Fitting a nanobody to the Pam3 baseplate plug protein gp18

A protein surface that puts hydrophobic side chains next to a run of acidic ones poses an awkward chemical problem. Nonpolar groups benefit from being covered, while carboxylates are costly to take out of water unless something replaces it. The site considered here, on the cyanophage baseplate Pam3 plug gp18 domain-containing protein from Enterobacteriaceae, has both, with aliphatic residues on its strands and aspartate and glutamate in an adjoining loop.

Target sequence: MIVIPLNSEPNQSLTITLDSVEHSLTIKEAGGSMVMTIVRDGKTIISNTRLLSGTLIVPYTYLEAGNFIFLTDDEEMPYYTKFDRQVLLYVSAAELEQYR

Starting nanobody (VHH): AVQLQASGGGFVQPGGSLRLSCAASGFTVRRATMGWFRQAPGKEREFVSAITRGDGSTYYADSVKGRFTISRDNSKNTVYLQMNSLRAEDTATYYCARFRYLEYPIVFSPETVSVWGQGTQVTVSS

The structures below are all computed, and every verdict on binding is a prediction drawn from scoring a modelled interface, with nothing measured. Residues are numbered sequentially along each chain, without an antibody numbering scheme. Each mutant is compared with the reference, meaning the best design up to that point, and all changes are in the binder.

1. I106L rearranges the branching of a CDR3 side chain that rests against the target's helical Tyr99. The mutant ranks better than the starting design and becomes the reference. Leu106 only grazes Tyr99, but its neighbours engage: binder Glu103 packs against target Gly54, binder Tyr104 forms a backbone hydrogen bond with that glycine, and binder Pro105 meets target Leu56. The benefit probably comes from how the surrounding loop settles.

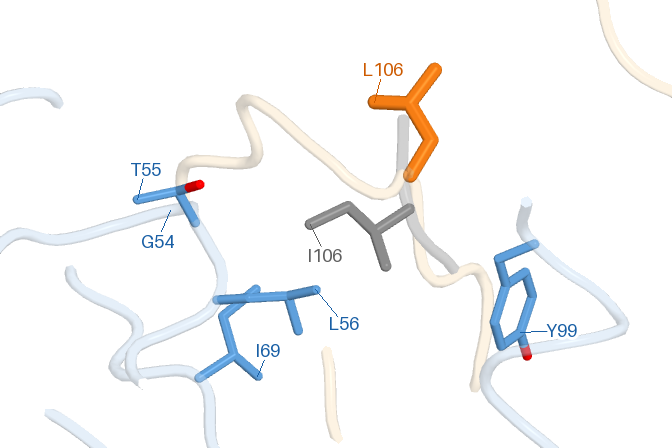
I106L, with the old side chain in gray, the new one in orange, and target residues including Gly54, Leu56 and Tyr99 in blue. Dashes in these pictures mark polar contacts in a single prediction; only those that persist from model to model count as bonds in the text.

2. R53S puts a small, neutral serine in place of the CDR2 arginine that forms a salt bridge with target Glu75. Predicted affinity decreases sharply. The mutant has no reliable modelled placement on the target, so its contacts cannot be read, though losing the charge pair is a plausible cause.

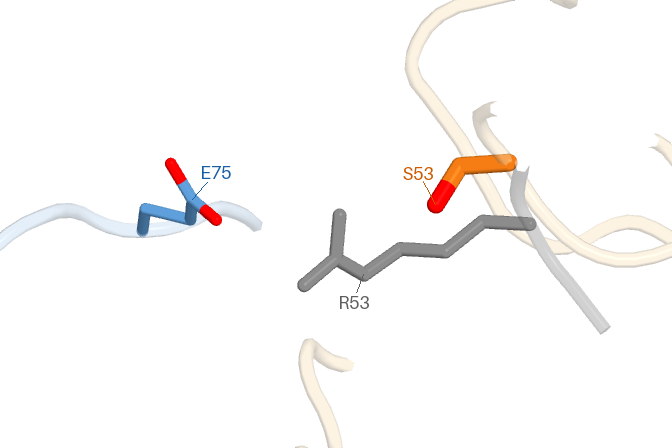
R53S beside target Glu75.

3. L106W brings a large indole ring to the position where leucine skims target Tyr99. This mutant scores below the reference. Trp106 does pack against Tyr99, but binder Tyr104 trades its backbone bond to target Gly54 for contact with Thr55 and Leu56, and binder Pro105 leaves Leu56. As with isoleucine, closer contact here seems to come at the expense of the preceding stretch of loop. Leu106 stays.

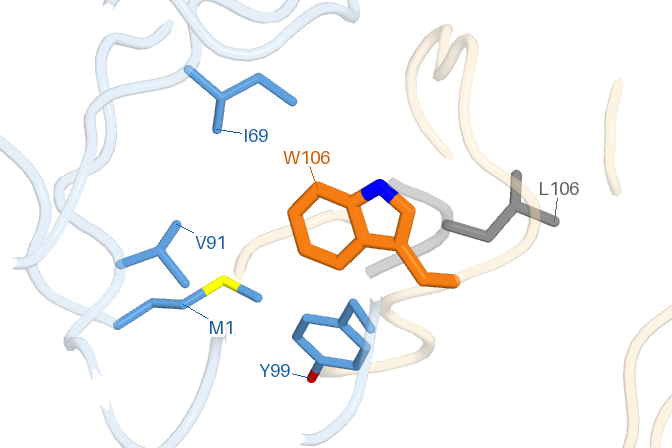
L106W with target Met1, Ile69, Val91 and Tyr99.

4. V107L lengthens a CDR3 side chain lying against target Met1 and Tyr99. The modelled interaction gets much stronger, and the change is carried forward. Leu107 keeps both partners and also reaches Ile69 on a target strand. Nearby, the backbone of binder Phe108 gains a hydrogen bond to Tyr99 and binder Thr112 meets Met1, although binder Tyr101 slips off target Gly54. The extra carbon likely fills hydrophobic space that valine cannot reach.

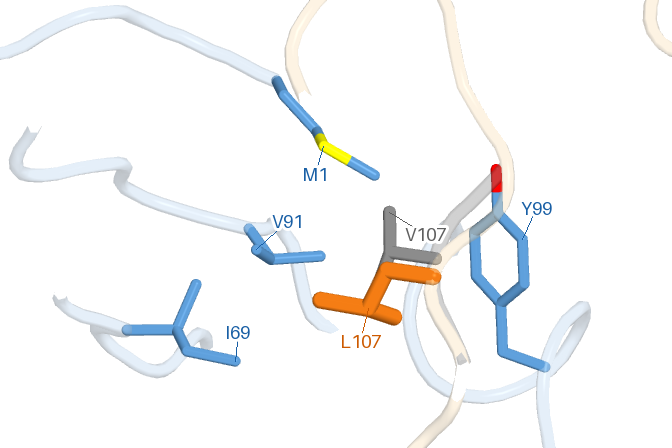
V107L among target Met1, Ile69, Val91 and Tyr99.

5. L102F swaps the CDR3 leucine touching target Leu71 for an aromatic residue. The result is inferior by the score. Phe102 contacts both Leu71 and Gly54 of the target, and binder Tyr101 returns to Gly54. However, binder Phe108 loses its hydrogen bond to target Tyr99, and binder Glu103 comes near the similarly charged target Glu75. The ring may need more room than the loop can offer without shifting.

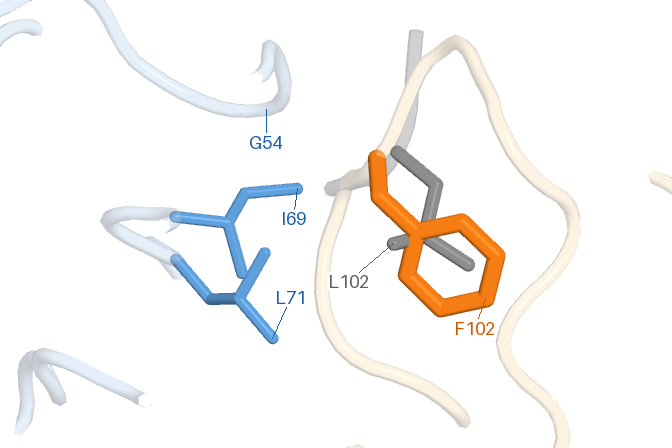
L102F with target Gly54, Ile69 and Leu71.

6. R100Y and Y104P alter CDR3 together. Arg100 lies on target Leu71 and Val87, forms a salt bridge with Asp73 and hydrogen bonds to the backbone of Arg85, while Tyr104 pairs its backbone with target Gly54. Predicted affinity increases, and both changes enter the reference. Tyr100 covers Leu71, Thr72 and Val87, and Pro104, which has no backbone NH to donate, just brushes target Thr55. Binder Arg98 now pairs with Asp73 and binder Arg53 packs against target Glu75, while Leu102 loosens from target Leu71, and Leu107 and Thr112 from target Met1. Perhaps the ring serves the nonpolar patch while another arginine takes over the charge, but neither change can be credited alone.

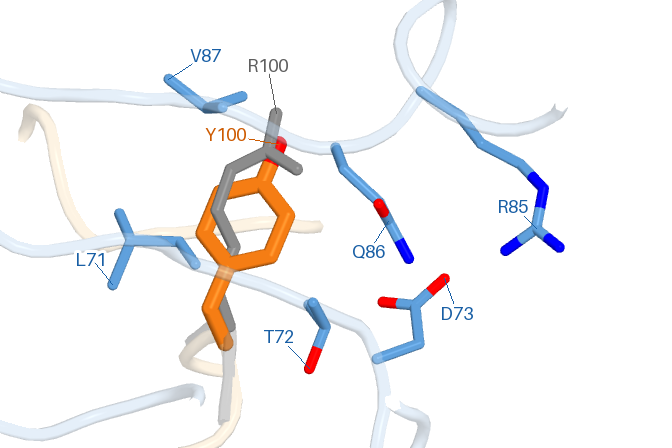
R100Y with target residues including Leu71, Thr72, Asp73 and Val87.

7. R53Y and Y100I replace the arginine paired with target Glu75 and the ring lying over target Leu71, Thr72 and Val87. The mutant ranks far worse, and its position on the target is too uncertain to interpret. Removing a positive charge and a broad packing surface could both hurt, and their effects cannot be separated here.

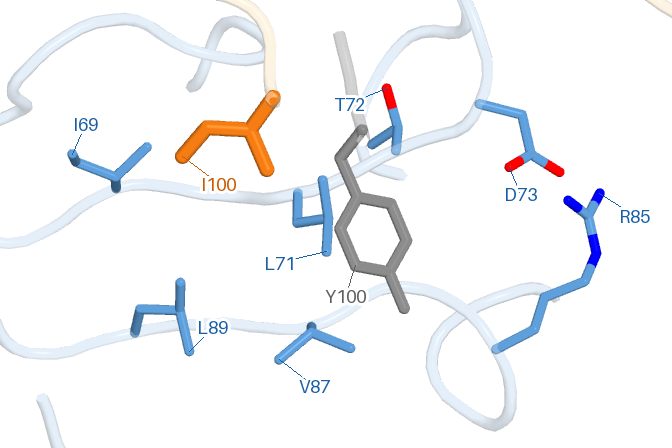
Y100I with target residues including Leu71, Thr72 and Val87.

8. R30S removes a charge from CDR1, at a position with no consistent target contact. The mutant scores about level with the reference, which is retained. Ser30 finds no steady partner either, suggesting that this position lies outside the working interface.

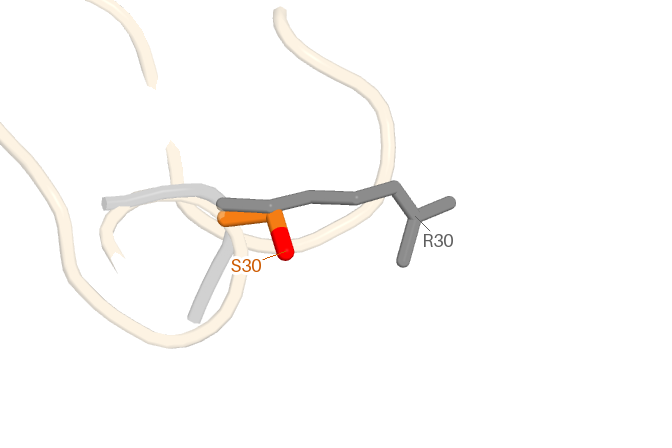
R30S, with no target residue near enough to be drawn.

9. Y100N and L102Y change the ring over target Leu71, Thr72 and Val87, along with a leucine that now only skims target Gly54, Ile69 and Leu71. The modelled interaction gets much weaker. Asn100 keeps only Leu71, while Tyr102 presses against Gly54 and Leu71. Binder Leu107 regains target Met1, but binder Phe108 loses its bond to target Tyr99, as it does with Phe102. Reduced coverage at 100 and extra bulk at 102 may both contribute.

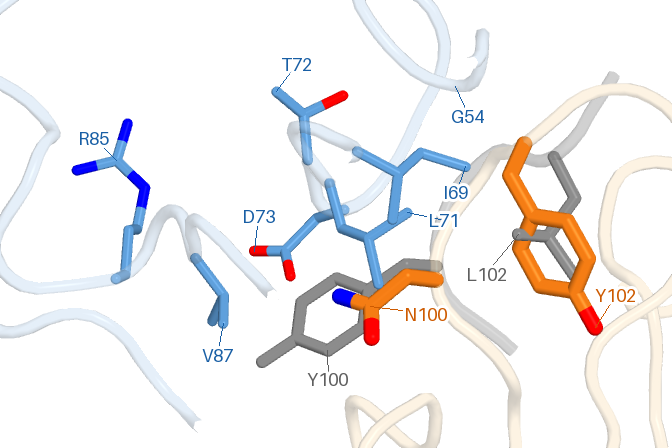
Y100N and L102Y with target residues including Gly54, Leu71, Thr72 and Val87.

10. T112L makes a small CDR3 residue on target Leu71 larger and more hydrophobic. It scores far below the reference. Leu112 touches Met1 as well as Leu71, and binder Leu102 gains target Gly54 and Ile69. Meanwhile, binder Leu107 exchanges Ile69 for Met1, and binder Glu103 and Pro105 lose target Thr55 and Leu56, respectively. The larger residue appears to win local contact by displacing other parts of the loop.

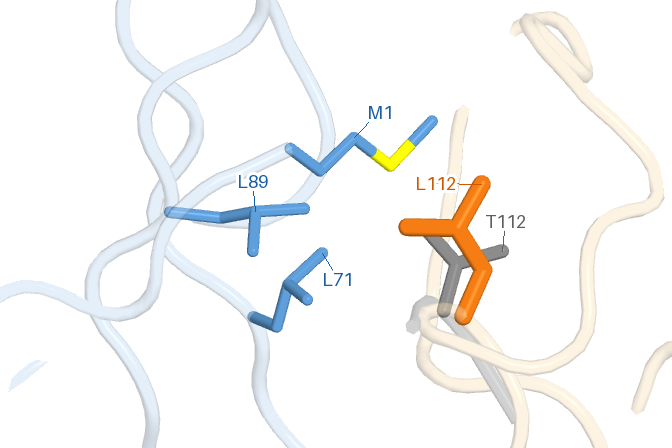
T112L with target Met1, Leu71 and Leu89.

11. R98F substitutes a neutral ring for the CDR3 arginine that forms a salt bridge with target Asp73. There is a large decrease in predicted affinity, and no dependable bound arrangement emerges. Phenylalanine cannot compensate a carboxylate, which may matter especially now that position 100 carries no charge.

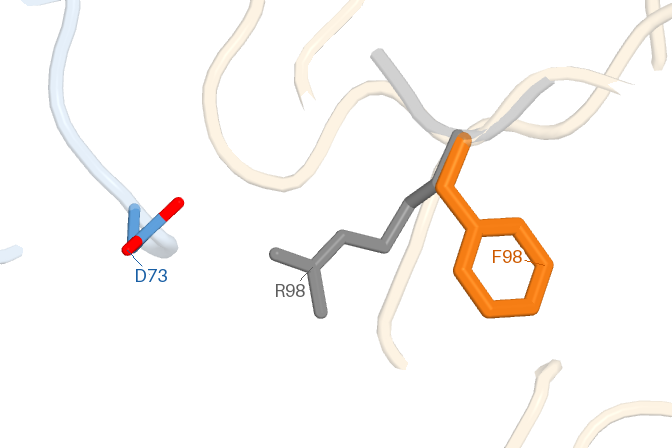
R98F near target Asp73, with the mutant laid onto the earlier design's pose.

12. E111R reverses the charge of a CDR3 residue resting on target Met1 and Leu89. The ranking is essentially unchanged, and the reference keeps Glu111. Arg111 holds on to Met1 but not Leu89. Since these are packing contacts with no salt bridge involved, the sign of the charge probably matters little.

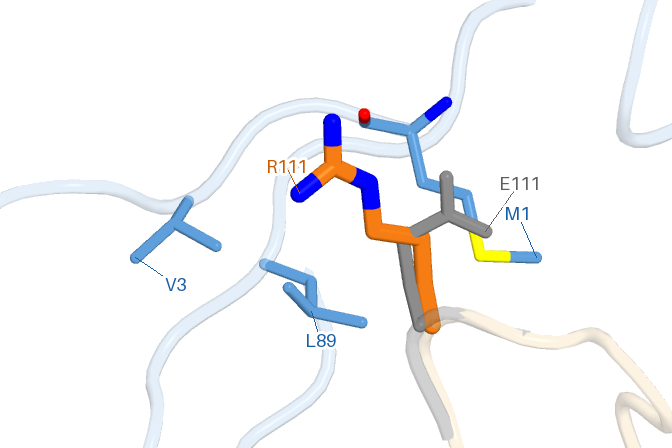
E111R with target Met1, Val3 and Leu89.

13. F108Q puts a flexible polar side chain on the CDR3 residue whose backbone hydrogen bonds to target Tyr99. The modelled interaction gets weaker. Gln108 preserves that bond and adds packing against Tyr99. Binder Leu102 and Leu107 regain target Leu71 and Met1, respectively, while binder Pro105 loses target Leu56. Phenylalanine may help shape the loop, although the contacts give no clear explanation.

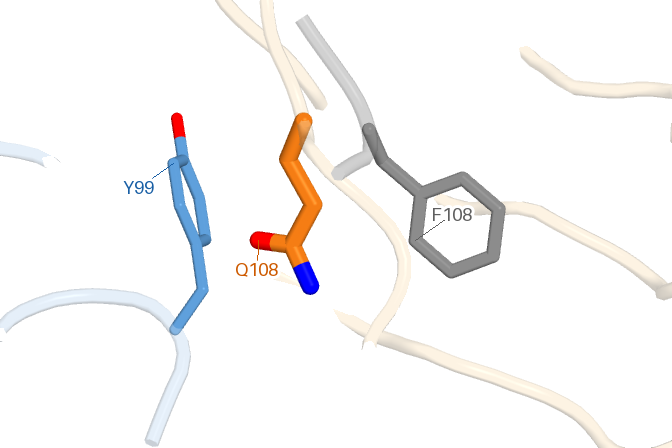
F108Q beside target Tyr99.

14. R53M and Y100N replace the arginine at target Glu75 and the tyrosine on target Leu71, Thr72 and Val87. By the score, this mutant is far inferior. Met53 has no lasting contact with the target, and Asn100 again reaches only Leu71. A long side chain without a charge seems a poor partner for Glu75, though the missing ring could also account for the drop.

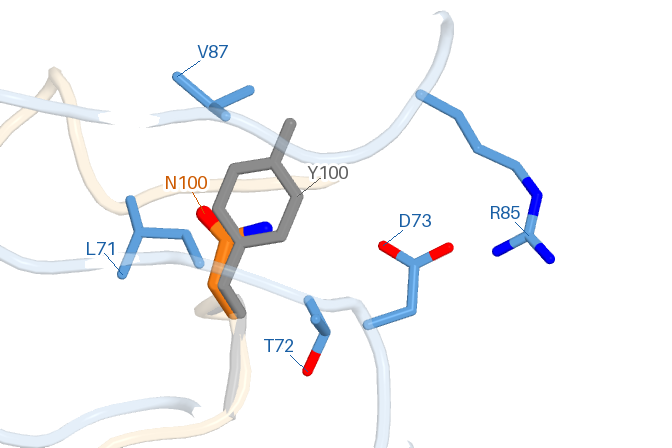
Y100N with target Leu71, Thr72, Asp73, Arg85 and Val87.

15. R53K exchanges the arginine that packs and pairs with target Glu75 for lysine. Predicted affinity holds about steady, and Arg53 remains in the reference. Lys53 keeps the salt bridge without the additional packing. Set beside the serine mutant, this suggests that the position mainly needs a positive charge on a side chain long enough to reach.

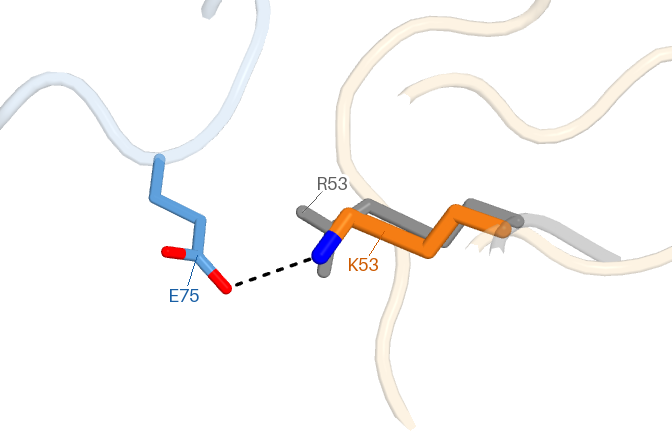
R53K beside target Glu75.

16. P105D and E111W change the proline on target Leu56 and the glutamate on target Met1 and Leu89. The pair ranks far worse than the reference. Asp105 makes no stable contact, whereas Trp111 spreads across target Met1, Val3 and Leu89. Binder Ser109 gains target Tyr99, but Phe108 loses its bond to that residue and binder Tyr100 leaves target Val87. Replacing a rigid nonpolar residue with a carboxylate could unsettle the loop, and so could the bulky tryptophan.

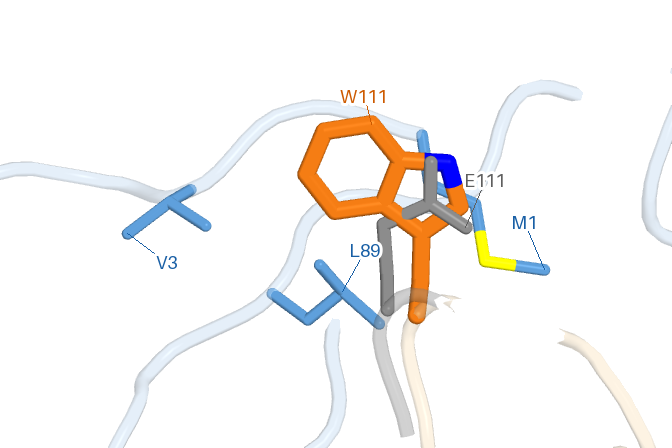
E111W with target Met1, Val3 and Leu89.

17. F108W enlarges the ring of the residue that bonds through its backbone to target Tyr99. Predicted affinity decreases. Trp108 makes the same hydrogen bond, so the contacts do not account for the loss. With glutamine also falling short, the preference for phenylalanine may reflect its fit within the binder's own loop.

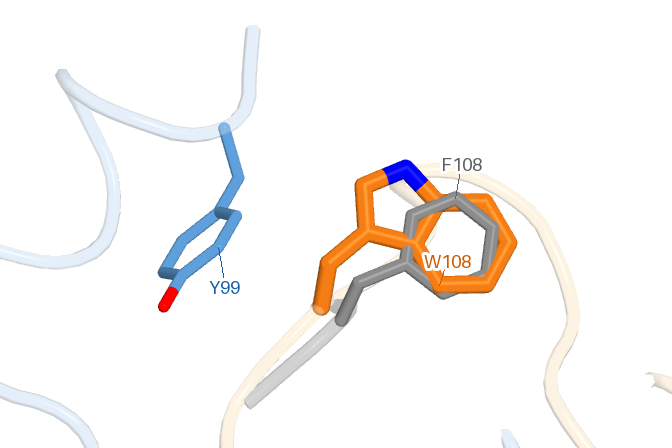
F108W beside target Tyr99.

18. Y100F removes the hydroxyl from the ring covering target Leu71, Thr72 and Val87. The mutant and the reference score about the same, and tyrosine is kept. Phe100 covers the same residues, which implies that the ring does the useful work.

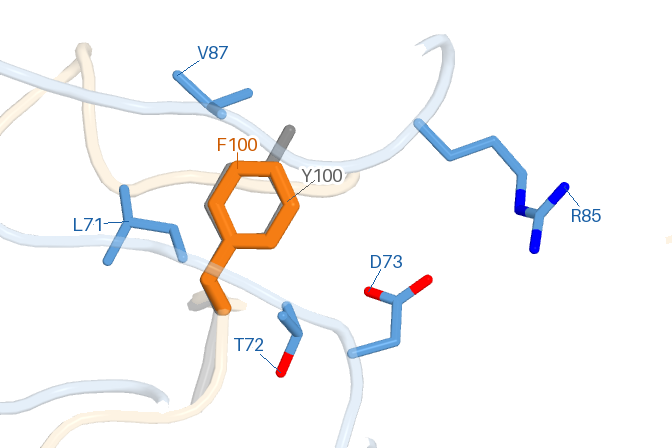
Y100F with target Leu71, Thr72, Asp73, Arg85 and Val87.

19. Y101F removes the hydroxyl from the neighbouring tyrosine, which lies against target Ser53, Gly54, Asp74 and Glu75, hydrogen bonds to Glu75 and pairs its backbone with Thr72. The modelled interaction is about as strong as before, so the reference stands. Phe101 retains the backbone bond and most of the packing. The Gly54 contact and the Glu75 hydrogen bond disappear, as does packing between binder Arg53 and Glu75, so these appear dispensable.

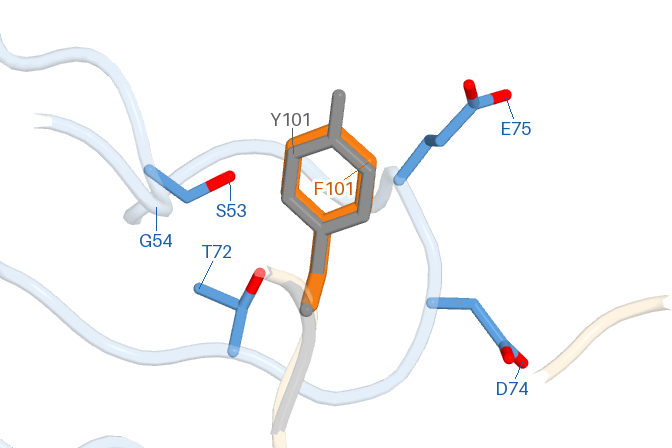
Y101F with target Ser53, Gly54, Thr72, Asp74 and Glu75.

The best design overall is mutant 6, which carries R100Y, Y104P, I106L and V107L. It ranks far better than the starting nanobody, and its interface is predicted with confidence.

Its sequence: AVQLQASGGGFVQPGGSLRLSCAASGFTVRRATMGWFRQAPGKEREFVSAITRGDGSTYYADSVKGRFTISRDNSKNTVYLQMNSLRAEDTATYYCARFYYLEPPLLFSPETVSVWGQGTQVTVSS

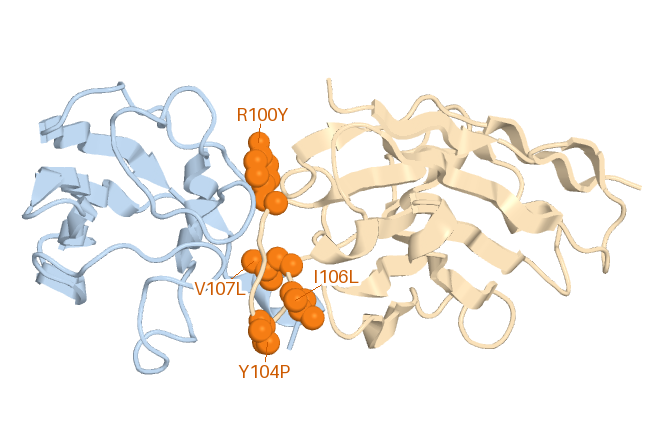
The whole final complex, with the target in pale blue, the binder in pale orange and side chains that differ from the start as orange spheres.

For the target's acidic loop, the predictions favor positively charged partners: binder Arg98 for target Asp73, and arginine or lysine at binder position 53 for target Glu75. They also favor an aromatic ring at binder position 100, over target Leu71, Thr72 and Val87. Tyrosine and phenylalanine serve about equally there and at position 101, whose ring lies along the acidic loop while its backbone pairs with target Thr72.

Across the hydrophobic part of the site, the predictions favor fit over bulk. Leucine at binder position 107, reaching target Ile69 and Tyr99, gives the clearest gain from a single change. The preferred binder loop also has leucines at 102 and 106, phenylalanine at 108 and a small threonine at 112, and it keeps Pro105 against target Leu56. Binder positions 30 and 111 tolerate the charge changes tried singly.

The changes to avoid, by these predictions, are removing the positive charge at 53 or 98 and enlarging the side chains at 102, 106, 108 or 112. Isoleucine or asparagine at 100, aspartate at 105 and tryptophan at 111 are also suspect, though they appear only in double mutants. A side chain that touches more of this target can still lower predicted affinity, so each change is best judged by what happens to the whole loop.